Client: One target arginine is ringed by aspartates and aromatic side chains from my antibody Fv. The target is an HTH cro/C1-type domain-containing protein from Levilactobacillus.

Target sequence: MANISFDDFLNDRLNDPQERKLFEEANVKFEVGYQLYQARQKANLSRQQLAQKVGLSANDIGQIERGEEVPLKTLQQVANGLDLKLTWNLESIIS

Starting Fv: VH: QVQLVQSGAEVKKPGASVKVSCKASGYTFTNGLMHWVRQAPGQGLEYMGWIDPEDGDTNYAQKFQGRVTMTRDTSISTVYMEVRRLRSDDTAVYYCATGRYLPYVWGQGTLVTVSS VL: DIVMTQSPSSLSASVGDRVTITCRASQNVGNLLHWYQHEPGKAPKLLIYAASNLAGGVTSRFSGSGSGTDFTLTISTLQPEDFATYYCLQYSPSISTFGGGTKVDIK

Co-folded model of the target and the binder:
């Protein structure tokens, strides 16, 4: 039996690509937290290690990854520490 | 396949404590929250709180602050939930559930009976 | 804490009926409202997440709608296997609350 990643676990419950896209669009803060979680895992960093690198606490990293409200500046700090560029767009929801 | 297996039923007296275990398999234990939810006989589901296995951080619903403690042992992929100073109205089936942000996969439940 | 008020608390309906269950939050929860089905003797099952998204493996007879404070779960054509209690859950990392539940009895 192979271990499934947390992402694969969620995908089994949201295995229709359209449903997953709609879920992520409806839950922007969870999607950003998820992407930062993935990037941290790919970098082989613990929450503590990333926190030290970016001048935050491990609790701050946990809050971000869980989708809790944090200042945009804090998200930018974490993204920069993972060598990511944080960008965003505002799109009309009327179509 | 993701699976959560909980410890067996318990019978306790008022004033005692109970510690229910929840062993995870089939996924990387530290990648998801572990939620705890209970249901008293004839009552609805009641959210108790979560533990993040990555760092051991917890959040408890207000009703359970000060009486509930959640811990984890990452070496055996297990979460523990302890309720202290038990009362008869703590009689319930206790569930663990895991998911990235919300409860998805549930354990089988553990009946805790508190009786004099 | 956020109070979630479900109505009705119970209902009886026939196979084939359309069933509507509502959930009202005491404050704005955006779309962070989810629906669970709970059969006696089984663990709860996620049906709808983020107000309107059908969970994997869940029949399309179920649908959800709403945002903010008022939410609805609909069963389009009630089947015998839909006998259960349905719960809404408002979830955030800091505050999570189930509604009181709606028991659906099949006539």
């Amino acid at each position: 039996m192979a271990n499934i990643s947390f992402d694969d676990f969620l995908n089994d419950r949201l295995n229709d690509p359209q449903e997953r896209k709609l879920f992520e669009e409806a839950n922007v803060k969870f999607e950003v937290g998820y992407q930062l979680y993935q990037a941290r895992q790919k970098a082989n960093l613990s929450r503590q290690q990333l926190a030290q690198k970016v001048g935050l606490s491990a609790n701050d990293i946990g809050q971000i990854e869980r989708g809790e409200e944090v200042p945009l500046k804090t998200l930018q700090q974490v993204a920069n520490g993972l060598d990511l560029k944080l960008t965003w767009n505002l799109e009309s929801i009327i179509s | 396949q993701v699976q959560l297996v909980q410890s067996g039923a318990e019978v306790k007296k008022p004033g005692a404590s109970v510690k229910v275990s929840c062993k995870a398999s089939g996924y990387t234990f530290t990648n998801g929250l572990m939620h705890w939810v209970r249901q008293a006989p004839g009552q609805g589901l009641e959210y108790m709180g979560w533990i993040d296995p990555e760092d051991g951080d917890t959040n408890y619903a207000q009703k359970f602050q000060g009486r509930v403690t959640m811990t984890r042992d990452t070496s055996i992929s297990t979460v523990y939930m302890e309720v202290r100073r038990l009362r008869s109205d703590d009689t319930a089936v206790y569930y663990c559930a895991t998911g990235r942000y919300l409860p998805y996969v549930w354990g089988q439940g553990t009946l805790v009976t508190v009786s004099s | 804490d956020i109070v979630m008020t479900q109505s009705p608390s119970s209902l009886s309906a026939s196979v084939g009926d359309r069933v509507t269950i509502t959930c009202r939050a005491s404050q704005n929860v955006g779309n962070l409202l989810h629906w669970y089905q709970h059969e006696p003797g089984k663990a709860p099952k996620l049906l709808i997440y983020a107000a309107s998204n059908l969970a994997g493996g869940v029949t399309s007879r179920f649908s959800g709608s709403g945002s903010g404070t008022d939410f609805t779960l609909t069963i389009s054509t009630l089947q015998p296997e839909d006998f259960a209690t349905y719960y809404c859950l408002q979830y955030s990392p800091s505050i999570s609350t189930f509604g009181g539940g709606t028991k659906v009895d099949i006539k």

Consultant: That is Arg66. Every structure and outcome here is a computer prediction, not an experimental finding. Numbering runs sequentially along each chain. Antibody residues are marked heavy or light, and all others are the target's.

Client: The first round is heavy p.Gly99Tyr, at a CDR-H3 glycine that grazes Phe6. What happens?

Consultant: Predicted binding is about unchanged, so the starting design remains the parent sequence, the best so far. The tyrosine leans on Phe6, but the pose shifts and heavy Asn31 swaps its hydrogen bond from Tyr37 to Tyr34.

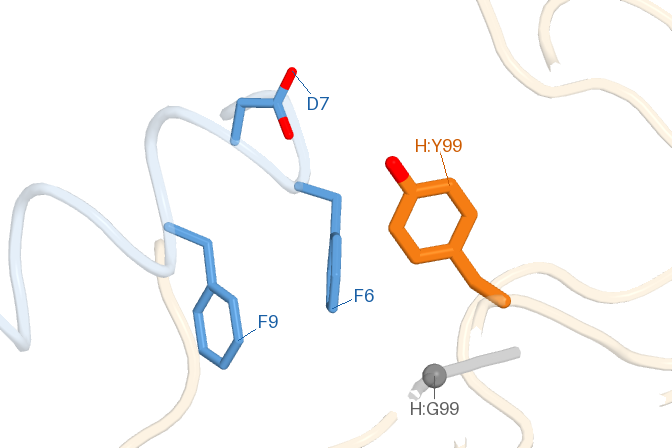
Heavy p.Gly99Tyr near Phe6 and Phe9, with the old residue gray, the new orange and the target blue. These views use one predicted model apiece and draw its polar contacts as dashes; the text goes by what most predictions agree on, which may be fewer bonds.

Client: And heavy p.Gly26Tyr with heavy p.Tyr104Glu? The glycine skims Ile4, while the tyrosine lies against Phe9, Leu10 and Arg13.

Consultant: The predicted effect is neutral. In a shifted pose, heavy Tyr26 finds no lasting partner and heavy Glu104 nears the like-charged Asp7. A new contact from light Tyr91 to Phe30 may compensate.

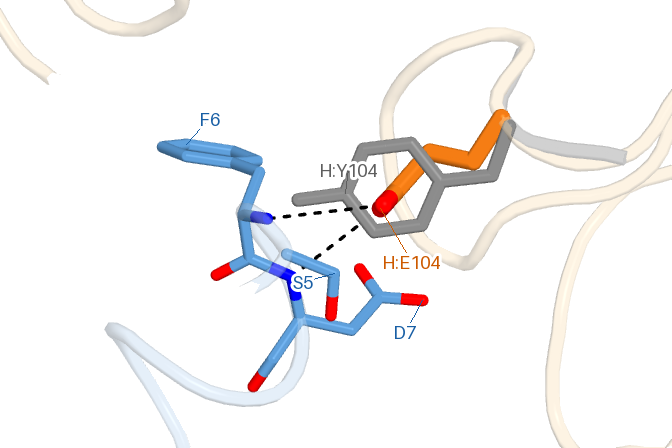
Heavy p.Tyr104Glu near Phe6 and Asp7, with the old binder laid onto the new pose.

Client: Heavy Asp57 forms a salt bridge with Arg66. What about heavy p.Asp57Ser, with heavy p.Tyr104Thr replacing that same tyrosine?

Consultant: It is a comparable predicted binder. The pose moves, the serine only brushes Arg66 and the threonine has no steady contact. Both old side chains seem dispensable here.

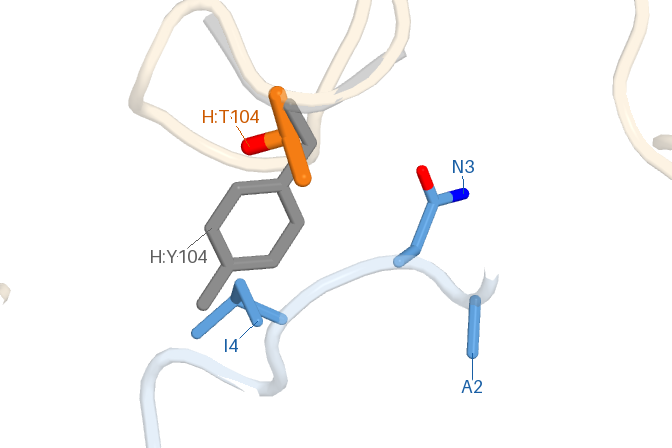
Heavy p.Tyr104Thr near Asn3 and Ile4, with the old binder laid onto the new pose.

Client: Next come heavy p.Tyr27Gln and heavy p.Tyr101Phe. The former tyrosine grazes Ile4; the latter touches Phe30 and Arg66 and hydrogen-bonds to the backbone of Phe30 and Tyr34.

Consultant: Predicted binding holds level. The glutamine skims Ser5, and the phenylalanine keeps Phe30 but lacks the hydroxyl for those bonds, suggesting they contribute little.

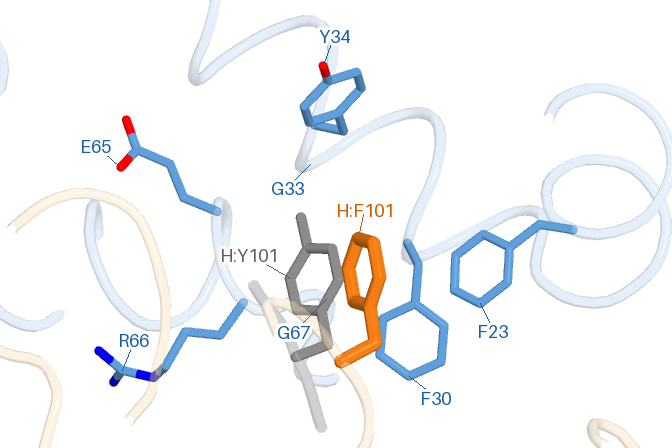
Heavy p.Tyr101Phe among Phe30, Tyr34 and Arg66.

Client: What does heavy p.Tyr104Asp do alone, removing the ring beside Phe9, Leu10 and Arg13?

Consultant: The predicted effect is negligible. The aspartate forms a salt bridge with Arg13, perhaps offsetting the lost hydrophobic contact.

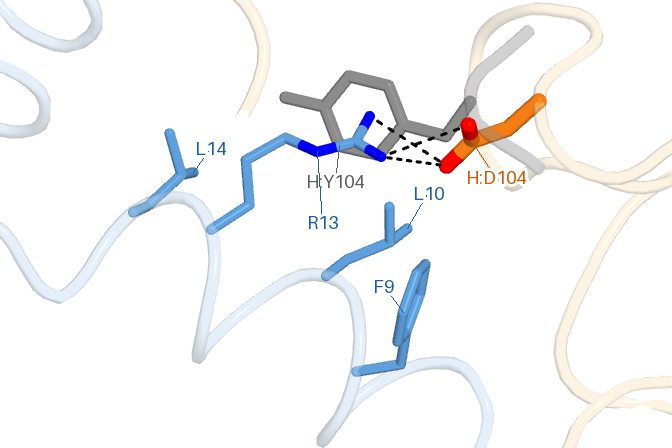
Heavy p.Tyr104Asp beside Phe9, Leu10 and Arg13.

Client: How about heavy p.Arg100Glu with light p.Tyr49Phe? The arginine rests against Phe6, Leu10 and Tyr34. The tyrosine meets Leu14 and Phe23 and hydrogen-bonds to Glu19's backbone.

Consultant: That is a poorer predicted binder, with no reliable pose to inspect. Either the charge reversal or the missing hydroxyl could be responsible.

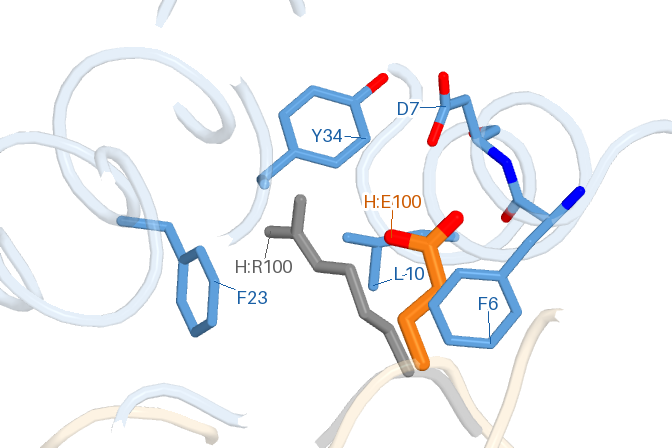
Heavy p.Arg100Glu near Phe6, Leu10 and Tyr34, with the variant laid onto the earlier pose.

Client: And heavy p.Val105Phe plus light p.Leu54Tyr? The valine contacts Phe9, and the leucine hardly reaches Glu19.

Consultant: Predicted binding stays much the same. The phenylalanine meets Phe6 instead, and the tyrosine's backbone hydrogen-bonds to Arg13. The extra bulk brings no evident benefit.

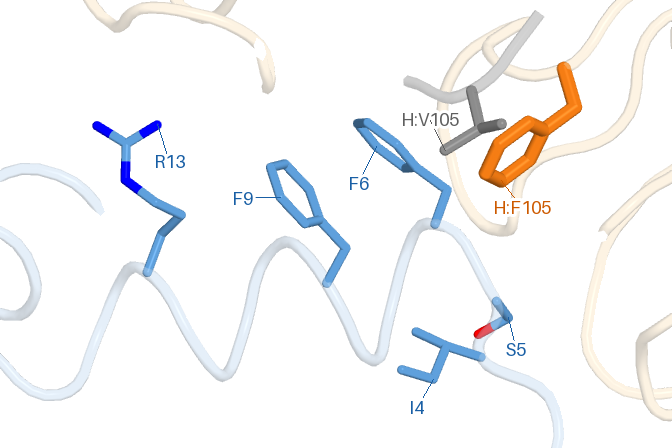
Heavy p.Val105Phe near Phe6 and Phe9.

Client: Heavy p.Tyr101Trp enlarges the ring that touches Phe30 and Arg66 and bonds to the target backbone. Does that matter?

Consultant: The predicted effect is neutral. The pose shifts, and the tryptophan contacts Phe23 and Phe30 without those bonds. This position appears to accept various aromatic rings.

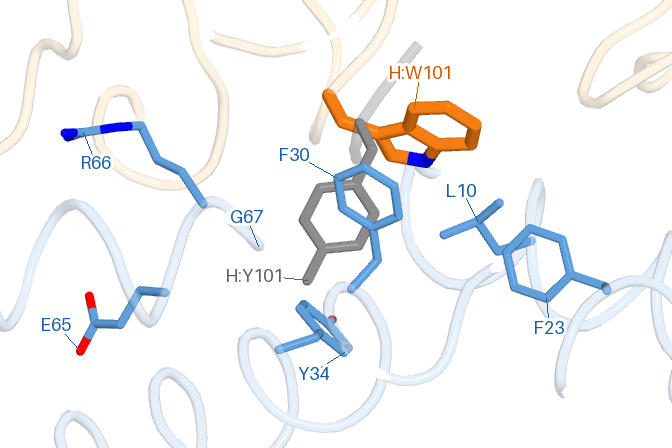
Heavy p.Tyr101Trp near Phe23, Phe30 and Arg66.

Client: What about heavy p.Asn31Val in CDR-H1? The asparagine touches Phe6 and Tyr37, hydrogen-bonding to the latter.

Consultant: This is a better predicted binder and becomes the parent sequence. The valine keeps only the Tyr37 contact, with no hydrogen bond. A nonpolar side chain probably suits this aromatic surface, since it costs less to strip of water than an amide.

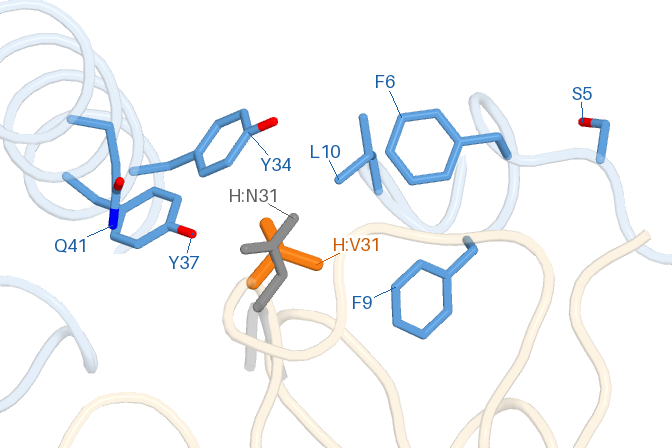
Heavy p.Asn31Val near Phe6, Tyr34 and Tyr37.

Client: In this parent, heavy Arg100 lies against Tyr34. How does heavy p.Arg100Tyr fare?

Consultant: The predicted effect is negative. The tyrosine keeps Tyr34 and bonds to Glu65's backbone, but the pose shifts, separating heavy Val31 from Tyr37 and light Ala50 from Phe23. Heavy Glu54 also nears the like-charged Glu65. Arginine's flexible reach or charge may help seat the antibody.

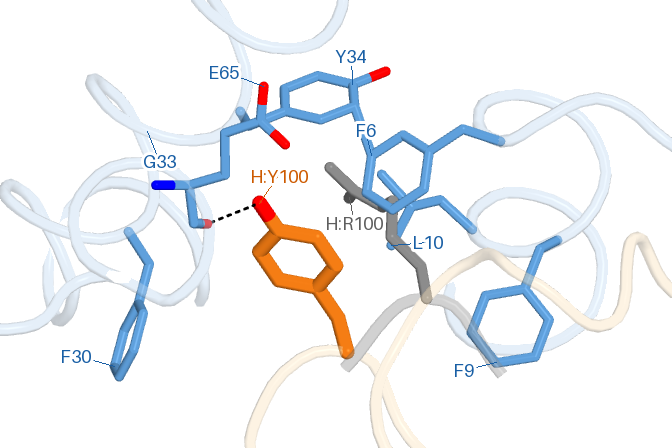
Heavy p.Arg100Tyr near Tyr34 and Glu65.

Client: And heavy p.Leu33Pro with heavy p.Tyr104Leu? The leucine touches Arg66, and the tyrosine now touches just Phe9.

Consultant: Together they make a better predicted binder, the new parent sequence. The proline retains Arg66, while heavy Leu104 meets Phe9 and Arg13. As the pose shifts, heavy Val31 gains Phe6, heavy Val105 gains Phe9 and light Asn31 hydrogen-bonds to Asn27. A closer hydrophobic fit is plausible, but neither substitution can be credited alone.

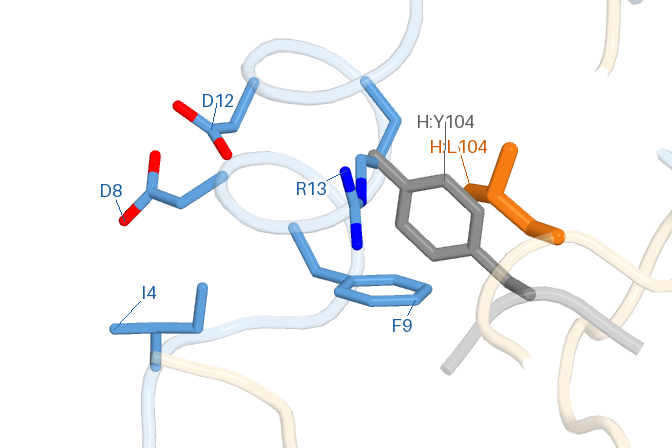
Heavy p.Tyr104Leu beside Phe9 and Arg13.

Client: What of light p.Asn31Ile with light p.Pro93Tyr? The asparagine bonds to Asn27, and the CDR-L3 proline nestles against Phe30, Arg66, Gly67 and Glu68.

Consultant: The predicted effect is negative. The isoleucine touches Ala26, the tyrosine lies against Glu68 and Glu69, and the altered pose costs heavy-chain contacts with Phe6, Phe9 and Arg13. Losing either the hydrogen bond or proline's compact fit could explain it.

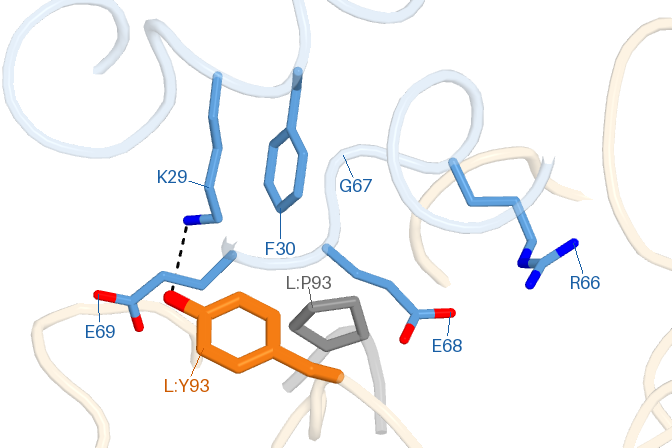
Light p.Pro93Tyr near Phe30, Glu68 and Glu69.

Client: Then light p.Ala50Gly with light p.Ile95Leu? The alanine contacts Phe23, and the isoleucine has no steady target partner.

Consultant: Here the predicted effect is positive, and both enter the parent sequence. The glycine only skims Phe23 and the leucine makes no steady contact, but light Asn31 gains Phe23, light Tyr49 gains Arg20 and heavy Val2 gains Ile4. Removing a methyl may let neighbors close in, though an indirect contribution from the leucine is possible.

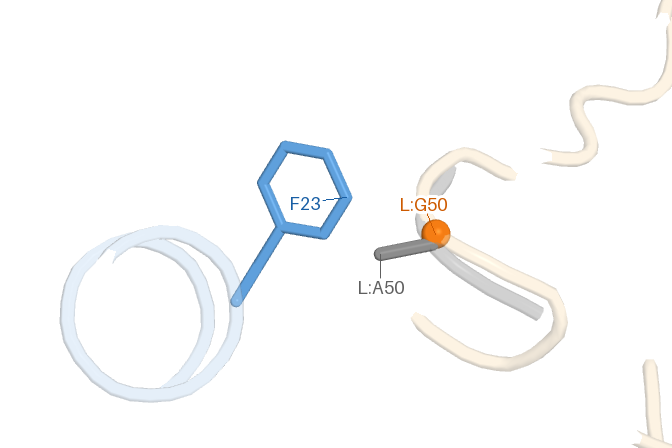
Light p.Ala50Gly beside Phe23.

Client: How about heavy p.Leu104Ile with light p.Pro93His? The leucine now spans Phe9, Arg13 and Leu14, and the proline still meets Phe30 and Arg66 through Glu68.

Consultant: The pair gives a poorer predicted binder. The isoleucine loses Leu14, the histidine has no stable contact, and other light-chain contacts with Phe23 and Phe30 disappear. I suspect the proline's loss, since heavy position 104 tolerates varied residues earlier, but it is never changed alone.

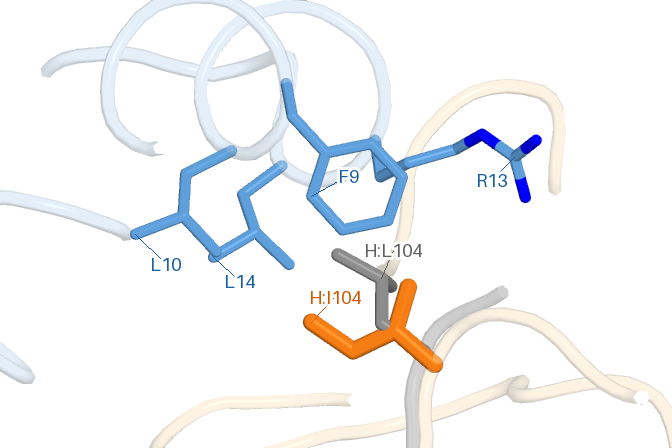
Heavy p.Leu104Ile near Phe9, Arg13 and Leu14.

Client: And heavy p.Thr28Leu with heavy p.Arg100Leu? The threonine grazes Asn3 and Tyr37. The arginine contacts Phe6 and Tyr34 and hydrogen-bonds to Glu65's backbone.

Consultant: This is a far poorer predicted binder, and no trustworthy pose emerges. Leucine lacks arginine's reach and hydrogen-bond donors, a likely cause given the other replacements there, although the second substitution may contribute.

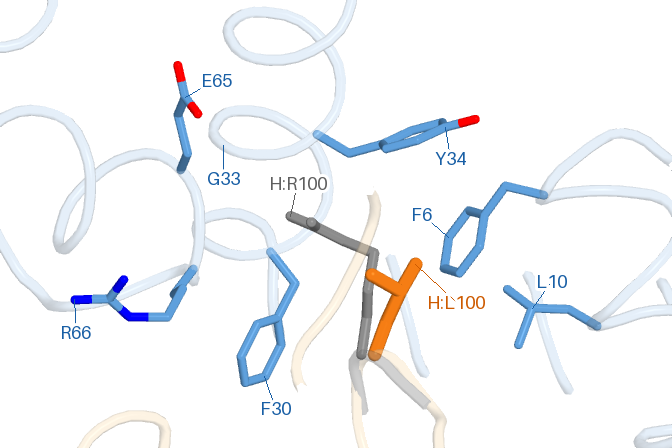
Heavy p.Arg100Leu near Phe6, Tyr34 and Glu65, with the variant laid onto the earlier pose.

Client: Which design is best overall?

Consultant: The one carrying heavy p.Asn31Val, p.Leu33Pro and p.Tyr104Leu with light p.Ala50Gly and p.Ile95Leu. It is a far better predicted binder than the start, with moderate confidence in its interface.

Final Fv: VH: QVQLVQSGAEVKKPGASVKVSCKASGYTFTVGPMHWVRQAPGQGLEYMGWIDPEDGDTNYAQKFQGRVTMTRDTSISTVYMEVRRLRSDDTAVYYCATGRYLPLVWGQGTLVTVSS VL: DIVMTQSPSSLSASVGDRVTITCRASQNVGNLLHWYQHEPGKAPKLLIYGASNLAGGVTSRFSGSGSGTDFTLTISTLQPEDFATYYCLQYSPSLSTFGGGTKVDIK

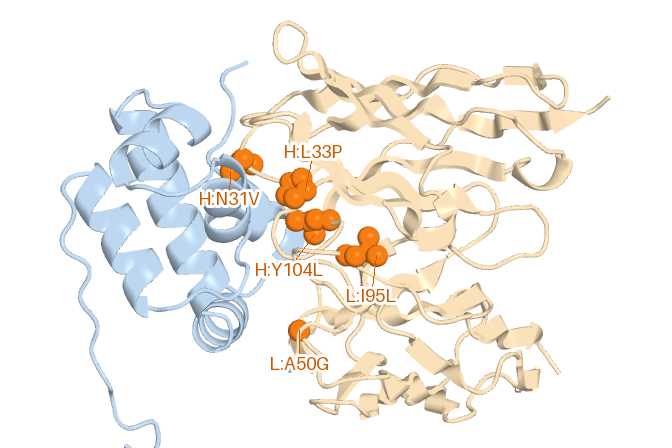
The whole final complex, with the target pale blue, the binder pale orange and changed side chains as orange spheres.

Client: So what does this target want?

Consultant: The predictions favor nonpolar cover for its exposed helical surface: heavy Val31 on Phe6 and Tyr37, heavy Leu104 and Val105 by Phe9 and Arg13, and an aromatic at heavy 101 against Phe30. Around Phe23, they favor light Tyr49, Asn31 and a small residue at light 50.

Acidic heavy residues 52, 54, 55 and 57 pair with Arg40, Arg47 and Arg66, although heavy Asp57 appears replaceable. The predictions favor keeping heavy Arg100 against Tyr34 and, less certainly, light Pro93 beside Phe30 and Arg66. Avoid replacing those two, and do not expect a bigger ring or an extra salt bridge alone to improve predicted binding.